Researcher: An arginine stands out beside a largely hydrophobic patch on our target, large ribosomal subunit protein uL10 from Francisella tularensis subsp. tularensis.

The target sequence is: MALRIEDKKAIVAEVAEQVSSALSAAVADYRGLTVNEMTSLRKQARESGVYLRVVRNNLARLAIKGTEFECLADALKGPLVLALSKDEPGAAAKLFKNFQKDHNAFEVKNLAMSGELFGPEKLDDFAKLPTREEALATLLNVMQAPVTKFVRTLNEIPSQAVRVFAAVGDSK

The starting minibinder, 67 residues long, is: SLEERIVAALRRFIEIVEEMKAKGEGDSPEARWNFITMYTIAKQAVRDVESEEAKELYREYMRLIAQ

Predicted structure:
């Protein structure tokens, strides 16, 4: 017996709330995972601050409607698990990248951010997105930099910037 | 103040995108990725500030890169 209408509404409401506050999203094909592997993925998601949910595609489409993640609607084909980065924009991508490496059956299908849909080839780039601390430091630094220098700083990646700011910020 | 610095930085983000677009450099895959990365930075920066100016600049930035 399928879900009741009230259960479907509750699922859509929950997912919609999570989507509205998310920084990025990823979807993956989870067919072929064992129950133990899926439990491991759910545990890792909780530890990484990633909202993870297996949602029927029709309900997921309703939940993302009108959001910057609506572009995912075209990718919602077949059985998919949805991951939403809540606190760190690269968290879902890091989770899926690491899990996919160890679990051949797990296949990332698409990612989304800023109203734009990306294929799985962007998985590594999403995983490298700056942390909240790195993002704030980068934003405040841009006020003093020429355009060319700022663009190169973004490409050279927050890990270098974090190391420099961490050294300065530790004024002990 | 931090909010004033965030507002100034968001204006700078908009200037960067506009300058690159005016030079015809705004449509490459690399530029596009950089704009989206800057969007993510801006989104995180305005998350906890109450300044309506900062939030409006963030929305303006989002609309600008959606083109």
């Amino acid at each position: 017996m399928a879900l009741r209408i009230e259960d479907k509404k509750a699922i859509v409401a929950e997912v919609a709330e999570q989507v509205s506050s998310a920084l990025s999203a990823a979807v993956a094909d989870y067919r072929g995972l064992t129950v133990n592997e899926m439990t491991s993925l759910r545990k890792q998601a909780r530890e990484s601050g990633v909202y993870l949910r297996v949602v029927r595609n029709n309900l997921a489409r309703l939940a993302i409607k009108g959001t910057e993640f609506e572009c995912l609607a075209d990718a919602l084909k077949g059985p998919l698990v949805l991951a939403l980065s809540k606190d760190e924009p690269g968290a879902a991508a890091k989770l899926f990248k690491n899990f996919q490496k160890d679990h051949n059956a797990f296949e990332v299908k698409n990612l989304a951010m800023s109203g734009e849909l990306f294929g799985p080839e962007k998985l590594d780039d999403f995983a490298k997105l700056p942390t909240r601390e790195e993002a704030l430091a980068t934003l405040l630094n841009v006020m003093q930099a020429p355009v060319t220098k700022f663009v190169r700083t973004l490409n050279e990646i927050p890990s270098q910037a974090v190391r420099v700011f961490a050294a300065v910020g530790d004024s002990k | 103040s931090l909010e004033e610095r965030i507002v100034a930085a968001l204006r700078r983000f908009i200037e960067i995108v506009e300058e690159m677009k005016a030079k015809g450099e705004g449509d490459s895959p690399e530029a596009r990725w950089n704009f989206i990365t800057m969007y993510t930075i801006a989104k995180q920066a305005v998350r906890d500030v109450e300044s309506e100016e900062a939030k409006e600049l963030y929305r303006e930035y989002m609309r600008l890169i959606a083109q």

Modeller: Every structure and binding effect here is computed, not measured. Each variant is compared with the baseline, the best design so far.

Researcher: Binder L2, in helix 1, grazes target L136. Binder R47, in helix 2, hydrogen-bonds to the target's K86 backbone near that arginine, R132. Is binding enhanced by L2H with R47G?

Modeller: No, predicted binding is essentially unaltered, so the baseline stays. H2 brushes target L140, and G47 has no lasting contact. Relieving the repulsion between arginines may offset the lost bond.

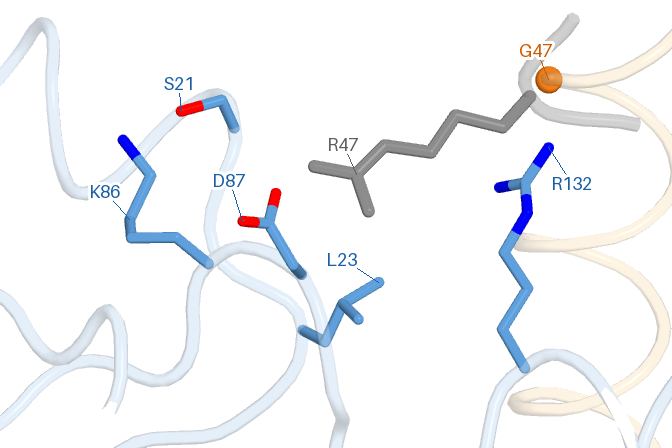
R47G is shown near target K86 and R132, with the old side chain gray, the new one orange and target residues blue. The close-ups each come from a single predicted structure, whose polar contacts are dashed; a bond that most other predictions lack is treated as absent in the text.

Researcher: Does R47A alone, removing the same hydrogen bond, reduce binding?

Modeller: No, modelled binding holds, though the swap isn't kept. A47 just reaches target R132, and binder Q44 gains a bond to the target's P130 backbone. R47 appears dispensable here.

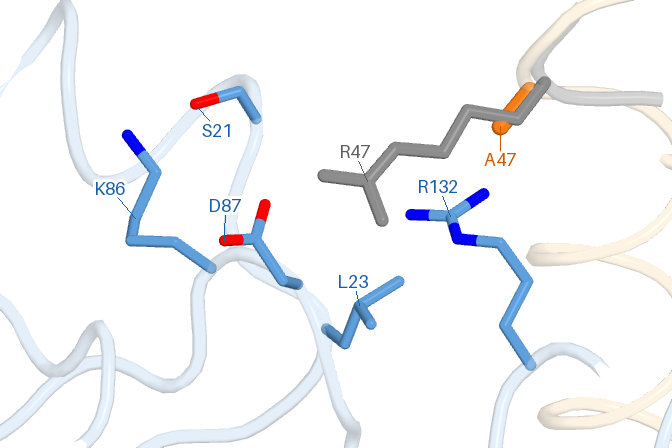
R47A is shown near target S21, K86 and R132.

Researcher: Binder I36, in helix 2, rests against target M113, S114, E116 and F118. Does I36A give better affinity than the baseline has?

Modeller: Yes, far better predicted affinity, and this becomes the baseline. A36 touches only M113, while binder R47 gains contact with target L23. The branched isoleucine probably crowds this surface, and alanine may let the helix settle.

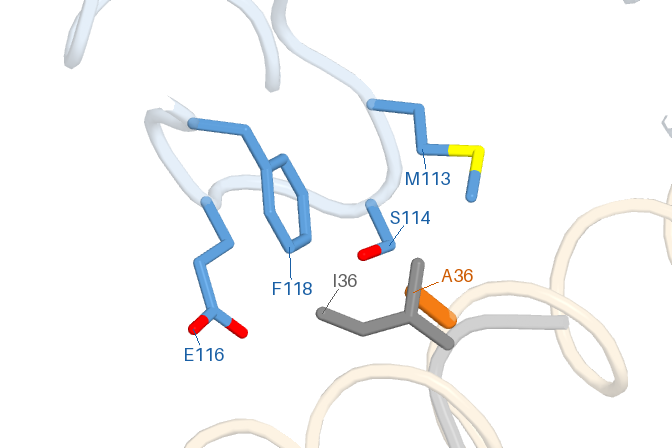
I36A is shown against target M113, S114, E116 and F118.

Researcher: Binder R12, in helix 1, lies on target V142 and hydrogen-bonds to the A145 backbone. Is binding enhanced by R12M?

Modeller: No, it is predicted to diminish. M12 touches target V142 and V147 but lacks the hydrogen bond, and binder F13 loses V142. This spot may prefer a long side chain with a charged tip.

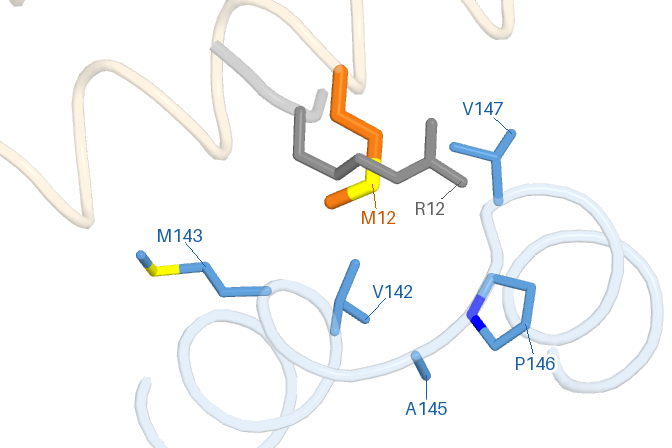
R12M is shown with target V142, A145 and V147.

Researcher: Does R12W, replacing that same arginine, reduce binding?

Modeller: Yes, it reduces computed binding. W12 spreads over target V142, A145, V147 and K149, but binder F13 and I16 lose some of their hydrophobic contacts. The ring seems to fit at its neighbours' expense, and R12 stays.

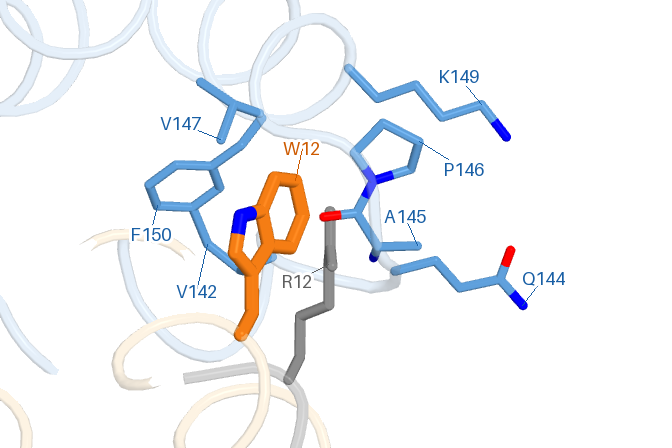
R12W is shown with target V142, A145, V147 and K149.

Researcher: Binder V49 sits in a loop without a persistent target contact. Does V49I improve affinity?

Modeller: No, expected affinity is about equal, and the baseline stands. I49 doesn't engage the target either, so its extra carbon presumably has nothing to act on.

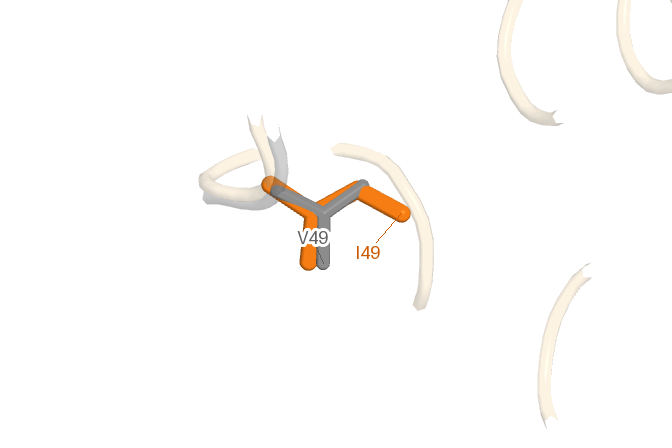
V49I is shown with no target residue close enough to draw.

Researcher: Binder F13, in helix 1, nestles against target L139, V142 and F150. Is binding enhanced by F13M?

Modeller: No, modelled binding is diminished. M13 retains only L139. A flexible methionine probably can't cover this hydrophobic surface as the broad ring does, so F13 remains.

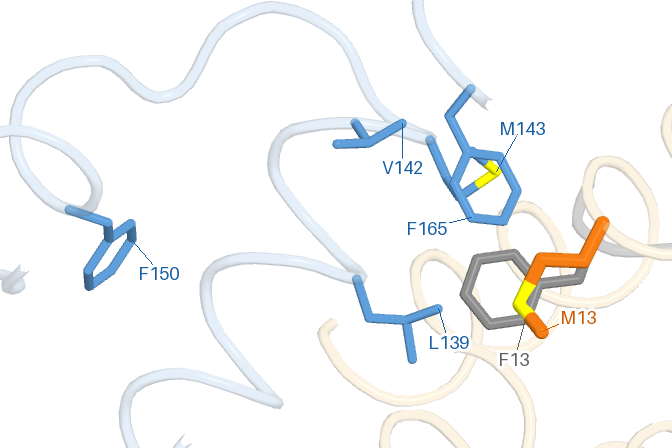
F13M is shown with target L139, V142 and F150.

Researcher: In helix 1, binder R5 leans on target L140, while R12 meets target V142 and A145. Does R5W with R12P reduce binding?

Modeller: Yes, predicted binding falls, and neither is kept. W5 covers target L140 and M143, while P12 keeps V142 without the A145 bond. Proline may also distort the helix, but the swaps' effects can't be separated.

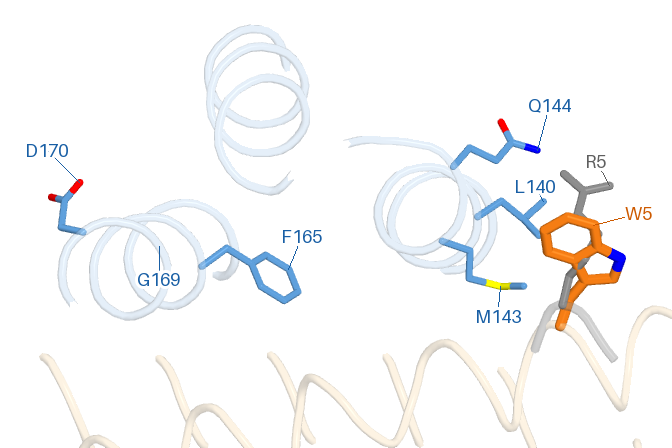
R5W is shown near target L140 and M143.

Researcher: In helix 2, binder M38 contacts target F150 and L154, and Q44 contacts target L23 and P89. Does M38L with Q44T give better affinity?

Modeller: No, computed affinity is poorer. L38 loses steady contact, although T44 keeps its partners and adds target R132 and A135. Losing methionine's reach may matter, as may threonine's weaker preference for helices.

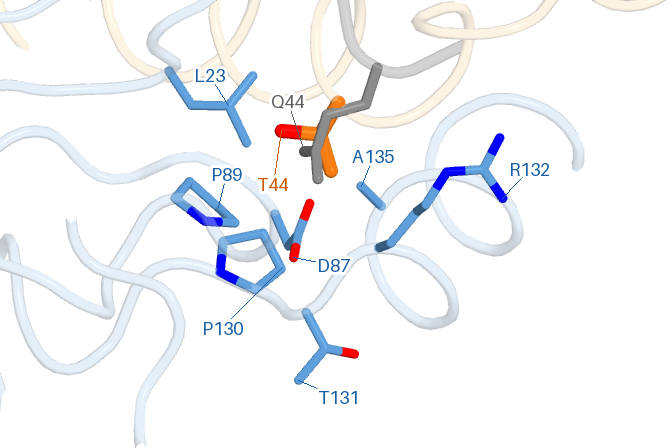
Q44T is shown among target L23, P89, R132 and A135.

Researcher: Binder I16, in helix 1, touches target V147 and F150. Binder D48, in helix 2, forms a salt bridge with target R132. Is binding enhanced by I16R with D48E?

Modeller: No, it is predicted to weaken, so the baseline stays. R16 finds no stable partner, while E48 keeps the bridge and adds target L136. A charge facing hydrophobic residues is the likelier cost, though this variant doesn't isolate it.

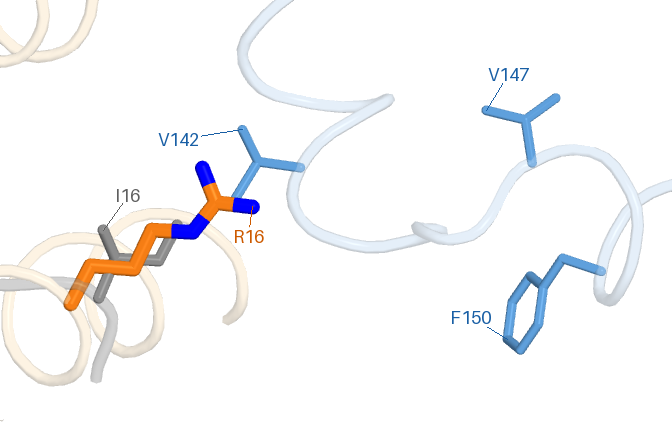
I16R is shown near target V142, V147 and F150.

Researcher: Binder R12 still meets target V142 and A145. Binder R47 touches target L23 and bonds to the S21 and K86 backbones, near R132. Does R12Y with R47E reduce binding?

Modeller: Yes, it reduces modelled binding. Y12 keeps V142 and bonds to the target's A145 and P146 backbones, while E47 trades the old contacts for a salt bridge with R132. Either swap could be responsible, and the new polar contacts apparently don't compensate.

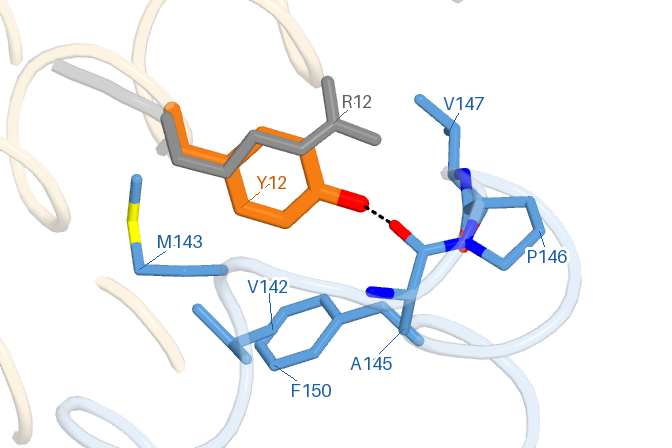
R12Y is shown with target V142, A145 and P146.

Researcher: Binder A9, in helix 1, sits against target L139 and M143. Binder Y39, in helix 2, hydrogen-bonds to target E68 and touches S114. Does A9G with Y39A give better affinity?

Modeller: Yes, better predicted affinity, and both join I36A in the baseline. G9 only skims target L139, V142 and M143, and A39 skims S114, but binder A36 gains a backbone hydrogen bond to S114. Less bulk may allow a closer approach, though neither swap can take sole credit.

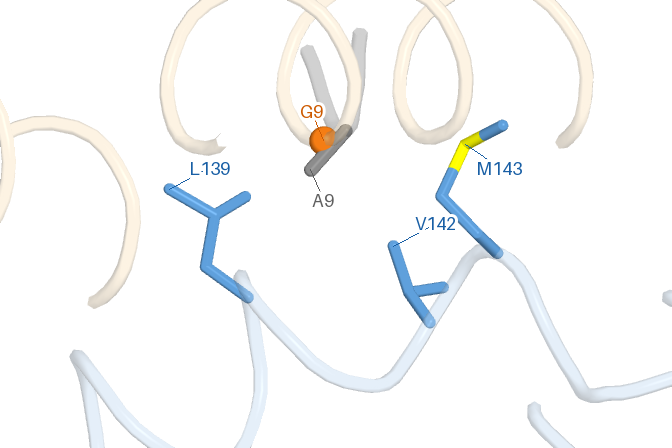
A9G is shown with target L139, V142 and M143.

Researcher: Binder A8, in helix 1, lightly touches target M143, as A39 does target S114. Is binding enhanced by A8I with A39Y?

Modeller: No, computed binding is diminished, so both alanines stay. I8 presses on M143 and Y39 regains its bond to target E68, but binder A36 loses its backbone bond to S114. That fits tyrosine propping the helix away, although I8 may contribute.

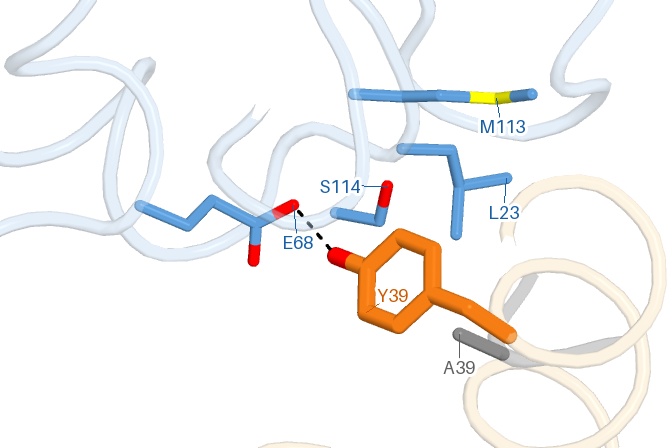
A39Y is shown with target E68 and S114.

Researcher: Binder D48 pairs with target R132, and binder Y58, in helix 3, grazes target E68. Does D48E with Y58S reduce binding?

Modeller: No, it increases predicted binding, and both are carried forward. E48 keeps the salt bridge and reaches target L136, while S58 has no steady contact. Glutamate's extra length may help, but it also appears in the poorer I16R variant, so removing the tyrosine could matter too.

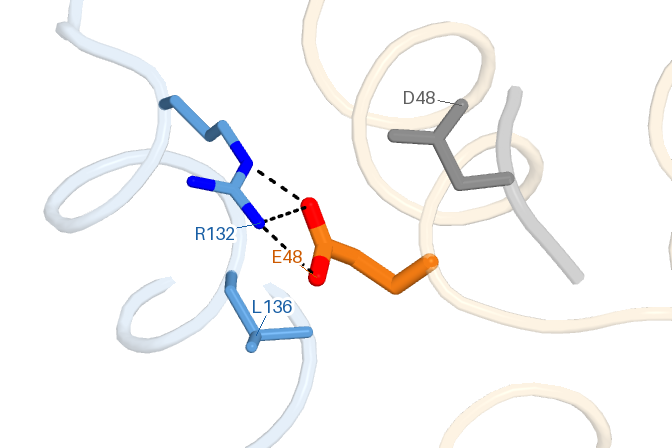
D48E is shown with target R132 and L136.

Researcher: Binder Q44 now lies against target L23, P89 and A135. Does Q44M give better affinity?

Modeller: No, expected affinity is about equal, and Q44 stays. M44 keeps those contacts and adds target T131. The two side chains are similar in length and probably fill the space comparably.

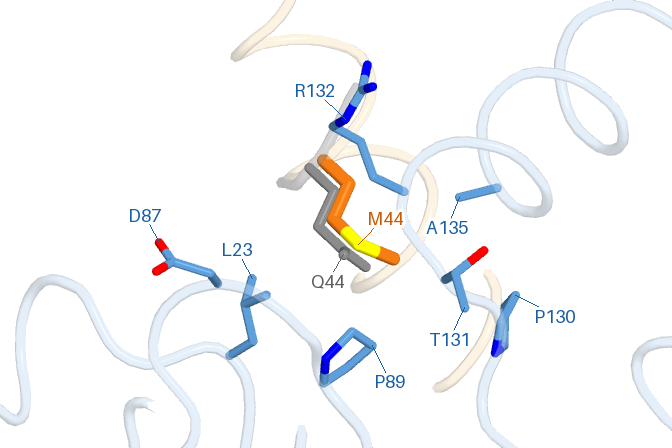
Q44M is shown among target L23, P89, T131 and A135.

Researcher: In helix 2, binder W33 sits among target M113, F118, K122, D125, F126 and L129, and T40 touches target P89 and M113. Is binding enhanced by W33R with T40L?

Modeller: No, modelled binding is greatly diminished, and the binder shifts position. R33 bonds to target N155 and the I157 backbone, while L40 meets target L129, P130 and F165. Binder A36 loses M113 and S114. Arginine probably suits the tryptophan's largely hydrophobic pocket poorly, though leucine's bulk may also contribute.

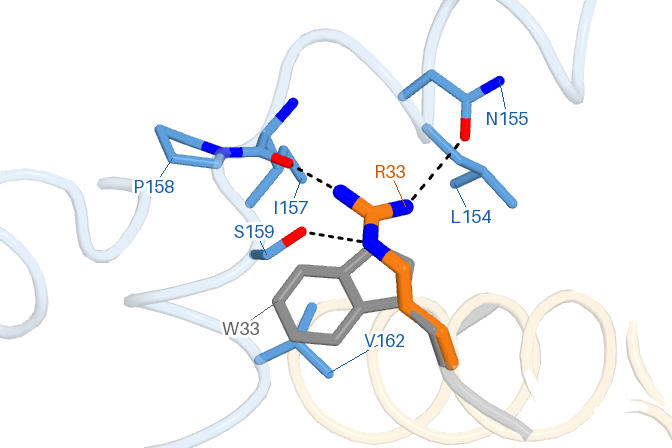
W33R is shown near target N155, I157, S159 and V162, with the old binder laid onto the new pose.

Researcher: Which design comes out best overall?

Modeller: The one carrying A9G, I36A, Y39A, D48E and Y58S. Its interface is confidently modelled, and its predicted binding is far better than the starting design's.

Its sequence is: SLEERIVAGLRRFIEIVEEMKAKGEGDSPEARWNFATMATIAKQAVREVESEEAKELSREYMRLIAQ

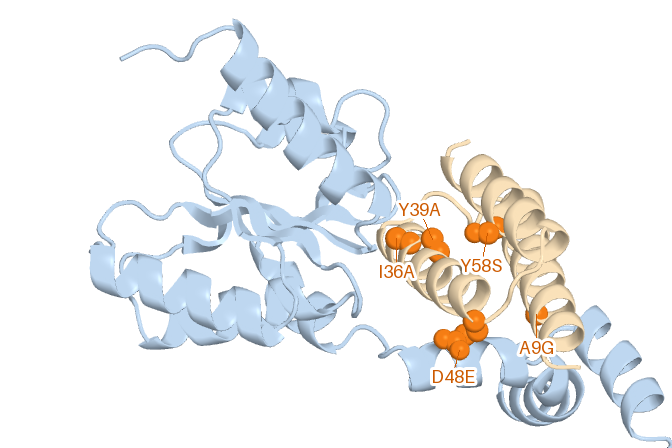
The whole final complex is shown with the target pale blue, the binder pale orange and side chains that differ from the start as orange spheres.

Researcher: What does this target want from a binder?

Modeller: The predictions favor large hydrophobic anchors with small residues where the helix passes close. On binder helix 2, W33 fills the pocket around target F118 and F126, and I41 lies along target P130, A135, T138 and L139. Alanine at binder position 36, facing target M113 and S114, has the clearest support; alanine at 39 is supported only by paired swaps. Binder K43 and E48 supply salt bridges to target E68 and R132, respectively.

On binder helix 1, they favor arginine at 12 and phenylalanine at 13, around target V142. Binder position 44 accepts glutamine or methionine, and 47 and 49 tolerate some change. They disfavor hydrophobic replacements for R12, methionine at 13 and bulk at 36. Paired swaps also caution against arginine at 16 or 33. Extra contacts alone are a poor guide, since a side chain can gain them while its neighbours lose theirs.